Biochemist: The target is ketohydroxyglutarate aldolase from Actinokineospora: MSEDPVERVLVVLADSGLARLPEVVAGLEAAGLRVDEVLDSVGVISGAVAVDAVSALAEVDGVEAIEPITTFQLPEPGSDVQ

The starting nanobody, numbered sequentially, is: QVQLVETGGGLVQAGGSLRLSCAASGRTEDILLMAWFRQAPGTEREFVALIFRGGTRKYADSVKGRFVISRDNDKNMAYLQMNSLKSEDTAIYYCGALVLLGANPYEPARYELYWGQGTQVTVSS

A model of the two together, with the target as the first chain:
Amino acid sequence: MSEDPVERVLVVLADSGLARLPEVVAGLEAAGLRVDEVLDSVGVISGAVAVDAVSALAEVDGVEAIEPITTFQLPEPGSDVQ
Amino acid sequence: QVQLVETGGGLVQAGGSLRLSCAASGRTEDILLMAWFRQAPGTEREFVALIFRGGTRKYADSVKGRFVISRDNDKNMAYLQMNSLKSEDTAIYYCGALVLLGANPYEPARYELYWGQGTQVTVSS
């Protein structure tokens, strides 16, 4: 059984979302976000979500944007011969 | 670990402009966003602006239209251009960086917010 791909994200809150933070957190969790940390001083919620559910997070009321956290190069094969 | 150094503070007349710089060093590849906060005497530290690694920007209502945050990823620098300065902008300005600490597939990812030493901005009437 293969693992479902997940993506770590920063959820950027709109000002209206900061005013209703518990409701926004609940909406994000209902949309599939596993919340790691609420960083209200910078207006951001960090967490992980299935890749195919990322678009649902952006539609939660109070969310301004979704910023990917882990954008890494594909793993390199073994060492290169020089 | 990440180290942050602010420069560019000083004394400026109301209506004037000032540009703050923040240089990041250390594990800069793990920096997810850089931010500016400020603190006036007798108050709590107040959010000013932030910029994500991906370029999205956010501002406090009190500075929208007057301040511009930008970054140079190659130099690990963030900048705050402050225009149309007012006496209420007088504060110590701190650079902050949100850093991803290591992740384990069995545990939530952890994050830490690092701060510089601050730079004084004084706006005279």

Structural biologist: All the structures and outcomes here are model predictions, untested by experiment.

Biochemist: The first mutant changes nanobody F52→D and Y111→R. Is it a stronger binder than the starting parent, or a weaker one?

Structural biologist: Far weaker, by prediction. In the parent, F52 in CDR2 rests on target L10, V12, V44 and E67, and Y111 in CDR3 on target S46 and I69. The mutant has no reliable placement, plausibly because charges suit these largely greasy surfaces poorly.

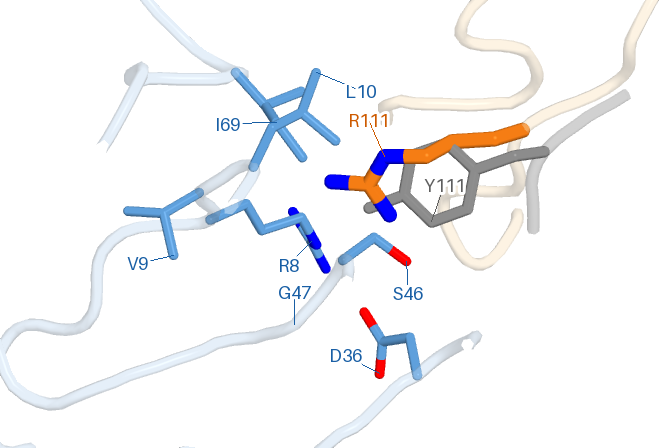
Y111→R overlaid on the parent's pose near target L10, S46 and I69, with the old side chain gray, the new orange and target residues blue. These views use one predicted model apiece and draw its polar contacts as dashes; only those that persist from model to model count as bonds in the text.

Biochemist: Is binding preserved with G54→S and Y59→I?

Structural biologist: Preserved and improved, the prediction says. In CDR2, G54 only grazes target E67, whereas serine hydrogen-bonds to it. Position 59 makes no lasting contact either way. Binder K58 also gains a salt bridge to target D15, though binder A109 loses its backbone bond to target D36. This becomes the parent.

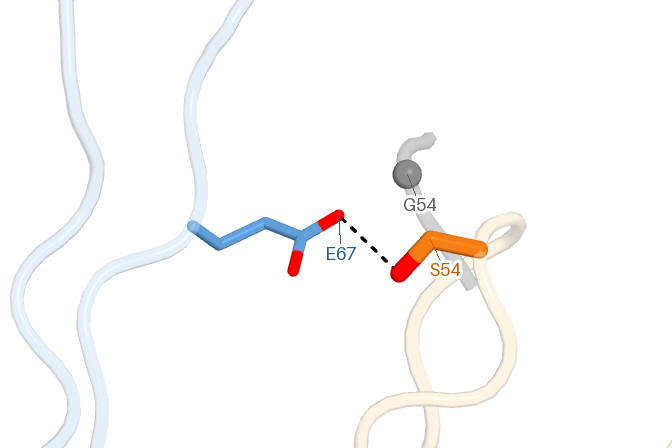
G54→S beside target E67.

Biochemist: Characterise the outcome of N104→H with Y106→E.

Structural biologist: Predicted binding is about unchanged. Both CDR3 positions are peripheral: 104 brushes target R8, and L74 too as histidine, while 106 has no steady partner. The parent stays.

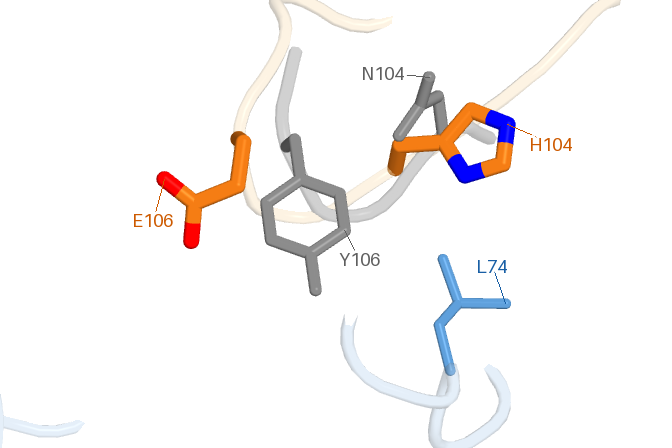
N104→H and Y106→E near target L74, with the parent overlaid on the mutant's pose.

Biochemist: Stronger or weaker with F52→N and L98→W?

Structural biologist: Much weaker in the model, with no dependable pose. Asparagine removes the ring covering target L10, V12 and E67, and tryptophan may crowd the spot where CDR3's L98 meets target L39. Either could be responsible.

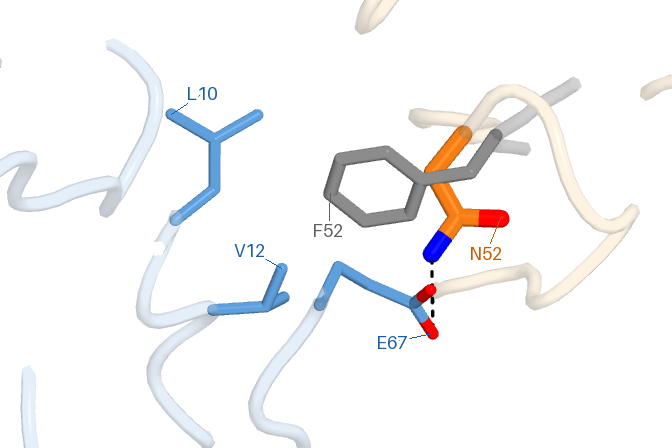
F52→N near target L10, V12 and E67.

Biochemist: Does binding survive K58→R and P105→A?

Structural biologist: It does, and is predicted to improve. Like lysine, arginine touches target V12, bonds to the L13 backbone and pairs with D15. It gives up packing on target A14 and E64 but adds a hydrogen bond to the V42 backbone, as its branched tip allows. That may outweigh losing proline's contact with target L74. Both changes carry forward.

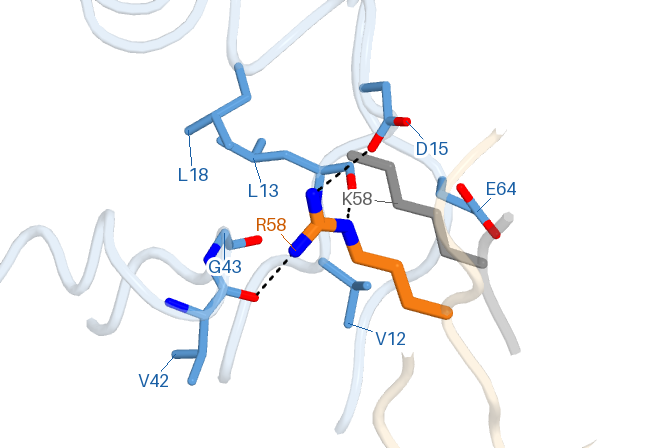
K58→R among target V12, L13, D15 and V42.

Biochemist: How would you characterise L32→Q with Y111→F?

Structural biologist: Improved binding, as modelled. In CDR1, L32 hardly reaches target L10, while glutamine lies against L10 and T70 and hydrogen-bonds to the T70 backbone. F111 keeps tyrosine's contacts with target L10, L39, S46 and I69, so the hydroxyl looks dispensable. Binder L100 also settles onto target I69 and T71. This is the new parent.

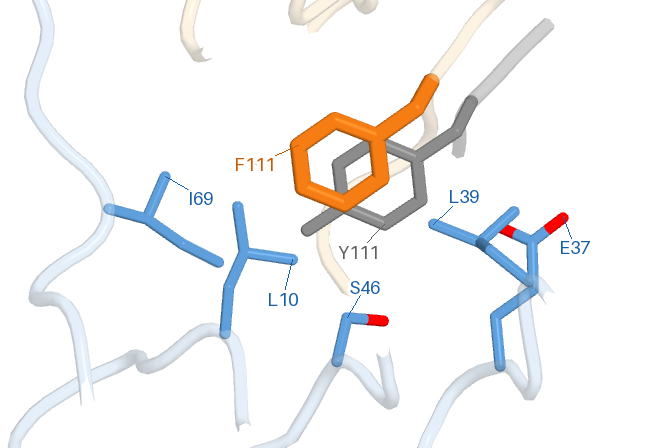
Y111→F against target L10, L39, S46 and I69.

Biochemist: Do L100→I and R110→L make a stronger binder or a weaker one?

Structural biologist: Neither; it is predicted to bind equivalently. In CDR3, isoleucine merely skims target I69 and T70, and position 110 loses a faint touch on target E37. The looser packing has no evident cost, but the parent stays.

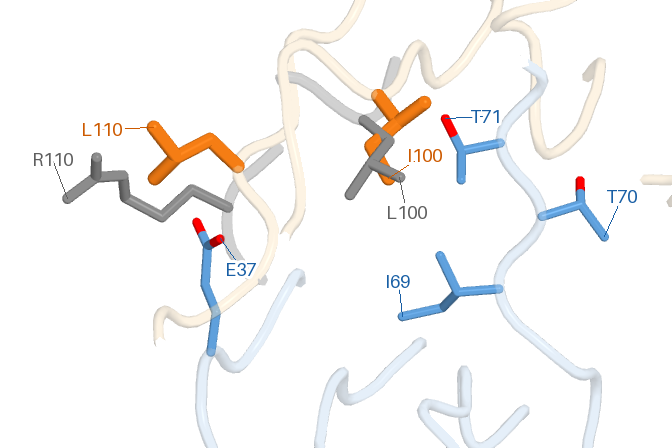
L100→I and R110→L near target E37, I69, T70 and T71.

Biochemist: Is binding preserved with R57→Y and L98→I?

Structural biologist: No, the model has it reduced. CDR2 position 57 grazes target E64 either way. I98 keeps target L39 and adds V42, but binder L113 loses V42. The branched isoleucine may displace its neighbour, or arginine's charge may have helped near E64.

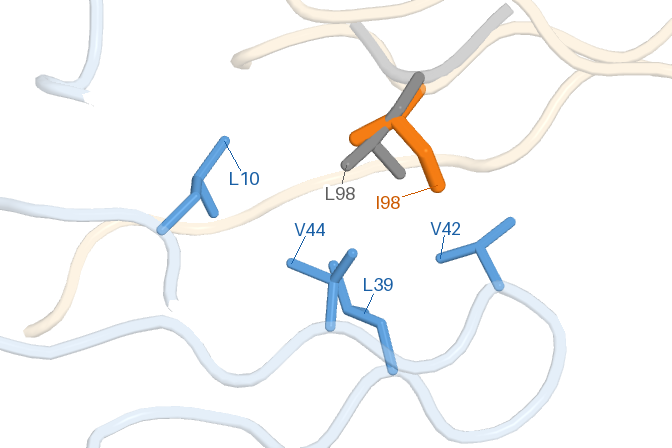
L98→I beside target L39 and V42.

Biochemist: What is the outcome of N104→L with A105→P?

Structural biologist: Essentially unchanged predicted binding. Position 104 bonds to target R8 through its own backbone, which leucine does equally well, and proline only brushes R8. Neither change is kept.

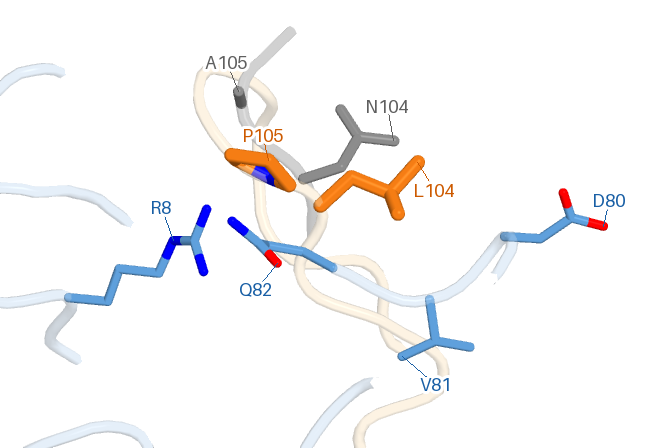
N104→L and A105→P near target R8 and Q82.

Biochemist: Which describes F52→V with L100→Y, stronger or weaker?

Structural biologist: Far weaker, by prediction. Valine retains target E67 but loses L10 and V12, while tyrosine keeps leucine's partners, target I69 and T71. New contacts around target T70 and F72 apparently cannot make up for the uncovered hydrophobic patch.

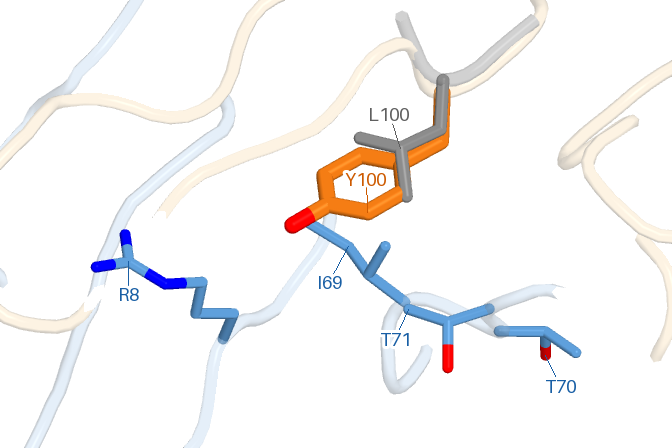
L100→Y beside target I69, T70 and T71.

Biochemist: Does binding hold with F52→L and L100→W?

Structural biologist: No, it is predicted to fall sharply. Leucine reaches target V12 and E67 but not L10, and tryptophan still meets I69 and T71. Binder L50 loses target V42, and binder T56 loses E67. Greasiness alone seems insufficient at 52, though the bulk at 100 could contribute.

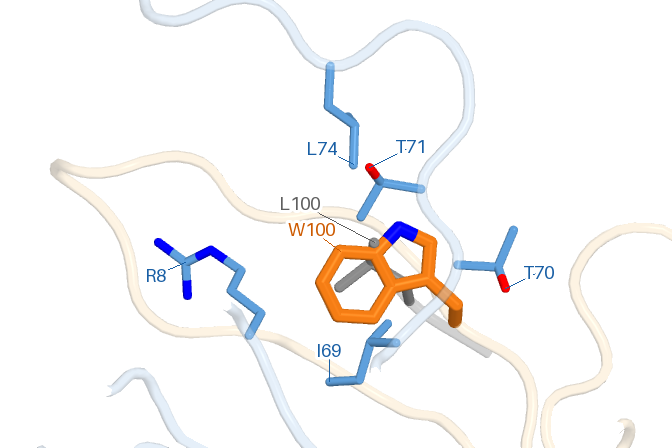
L100→W beside target I69, T70 and T71.

Biochemist: Characterise D30→K with T56→V.

Structural biologist: Computed binding is about the same. CDR1 position 30 trades a glancing touch on target Q73 for one on T71. Valine keeps threonine's packing on target E67 without its hydrogen bond, perhaps tolerable because binder S54 supplies one. The parent stands.

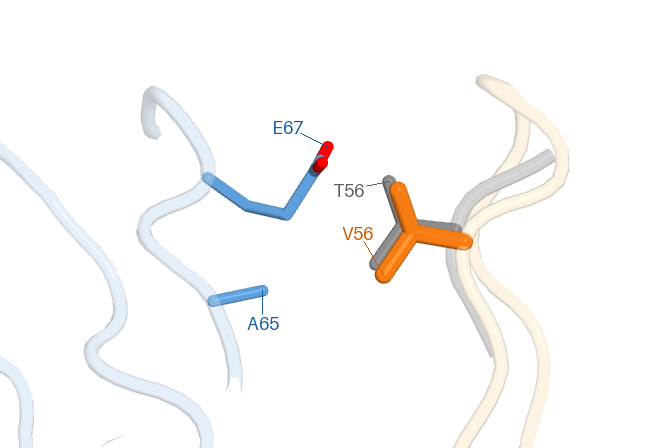
T56→V near target A65 and E67.

Biochemist: Stronger or weaker with R27→E and F111→P?

Structural biologist: Weaker, the model says. CDR1 position 27 loses only a faint contact with target Q73. Proline touches target E37 and L39 but abandons L10, S46 and I69, so the missing ring is the likelier cause.

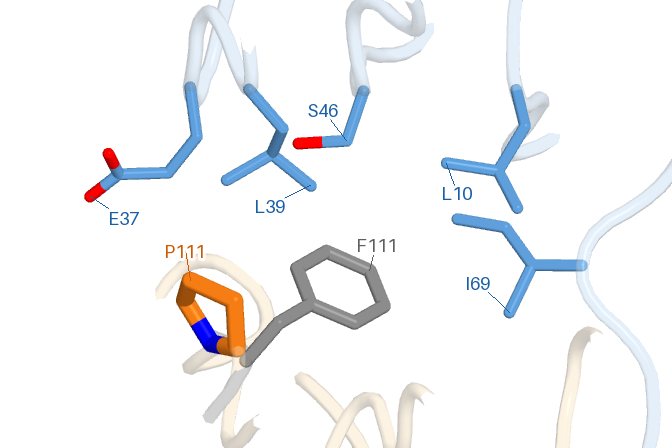
F111→P among target L10, E37, L39, S46 and I69.

Biochemist: Is binding preserved with F52→Y and Y106→G?

Structural biologist: No, the predicted loss is large. Tyrosine still covers target L10, V12 and E67, and position 106 just shifts from grazing target Q82 to grazing R8. The contacts don't explain the drop.

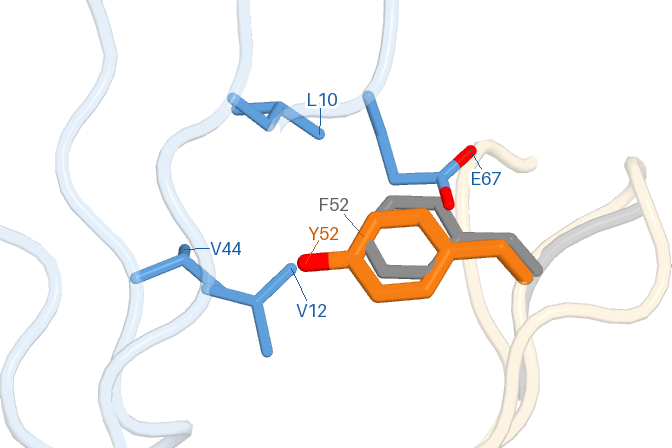
F52→Y near target L10, V12, V44 and E67.

Biochemist: How does L50→H with R110→S fare?

Structural biologist: Binding is impaired in the model. In CDR2, histidine replaces leucine's packing on target V42 with a bond to its backbone, while binder R58 loses its own bond there and its contact with target V12. The two may compete. Position 110 still only brushes target E37.

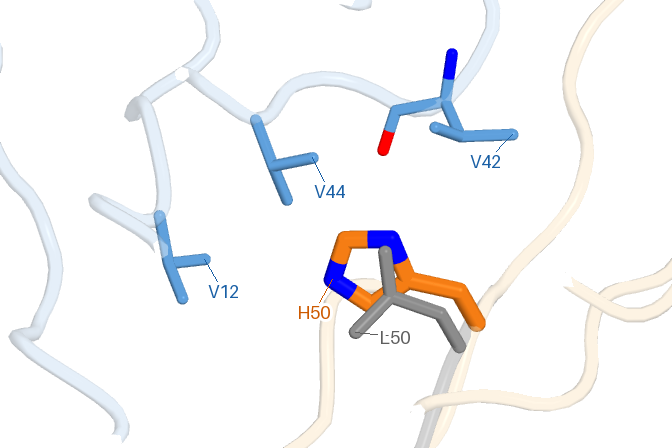
L50→H near target V12, V42 and V44.

Biochemist: And E29→Y with F52→Y, stronger or weaker?

Structural biologist: Much weaker, as predicted by the model. In CDR1, Y29 rests on target Q73, which glutamate only skimmed. Y52 keeps target V12 and E67 but trades L10 for V44. Both Y52 mutants do badly with different accompanying changes, suggesting that the hydroxyl is unwelcome on this hydrophobic patch.

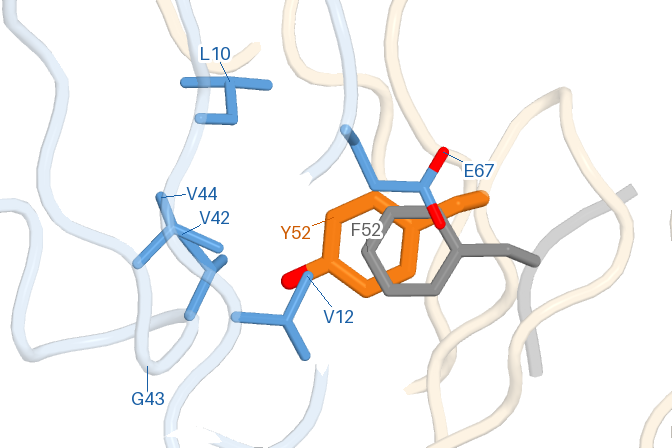
F52→Y among target L10, V12, V42, V44 and E67.

Biochemist: Which design is best overall?

Structural biologist: The one carrying L32→Q, G54→S, K58→R, Y59→I, P105→A and Y111→F. It is predicted to bind far better than the start, with a confidently modelled interface. The changes arrived in pairs, so none earns individual credit.

Its sequence is: QVQLVETGGGLVQAGGSLRLSCAASGRTEDIQLMAWFRQAPGTEREFVALIFRSGTRRIADSVKGRFVISRDNDKNMAYLQMNSLKSEDTAIYYCGALVLLGANAYEPARFELYWGQGTQVTVSS

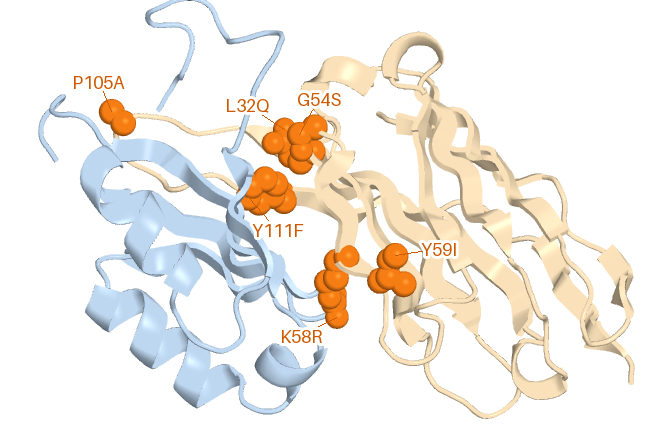
The final complex, with the target pale blue, the nanobody pale orange and side chains differing from the start as orange spheres.

Biochemist: What does this target want from a binder?

Structural biologist: The predictions favor hydrophobic cover for its strands: binder F52 over target L10 and V12, and F111 over target L10, L39, S46 and I69. Binder L98 meets target L39, while F37, L50 and L113 gather around target V42.

Around that core they favor well-placed polar groups: binder Q32 to the target's T70 backbone, S54 to target E67, and R58 to target D15 and the L13 and V42 backbones. Binder positions 30, 56, 104 and 110 tolerate substitution.

They argue against replacing F52, even with tyrosine, since every mutant lacking it fares far worse. Less certainly, they disfavor arginine or proline at 111, histidine at 50, and isoleucine or tryptophan at 98.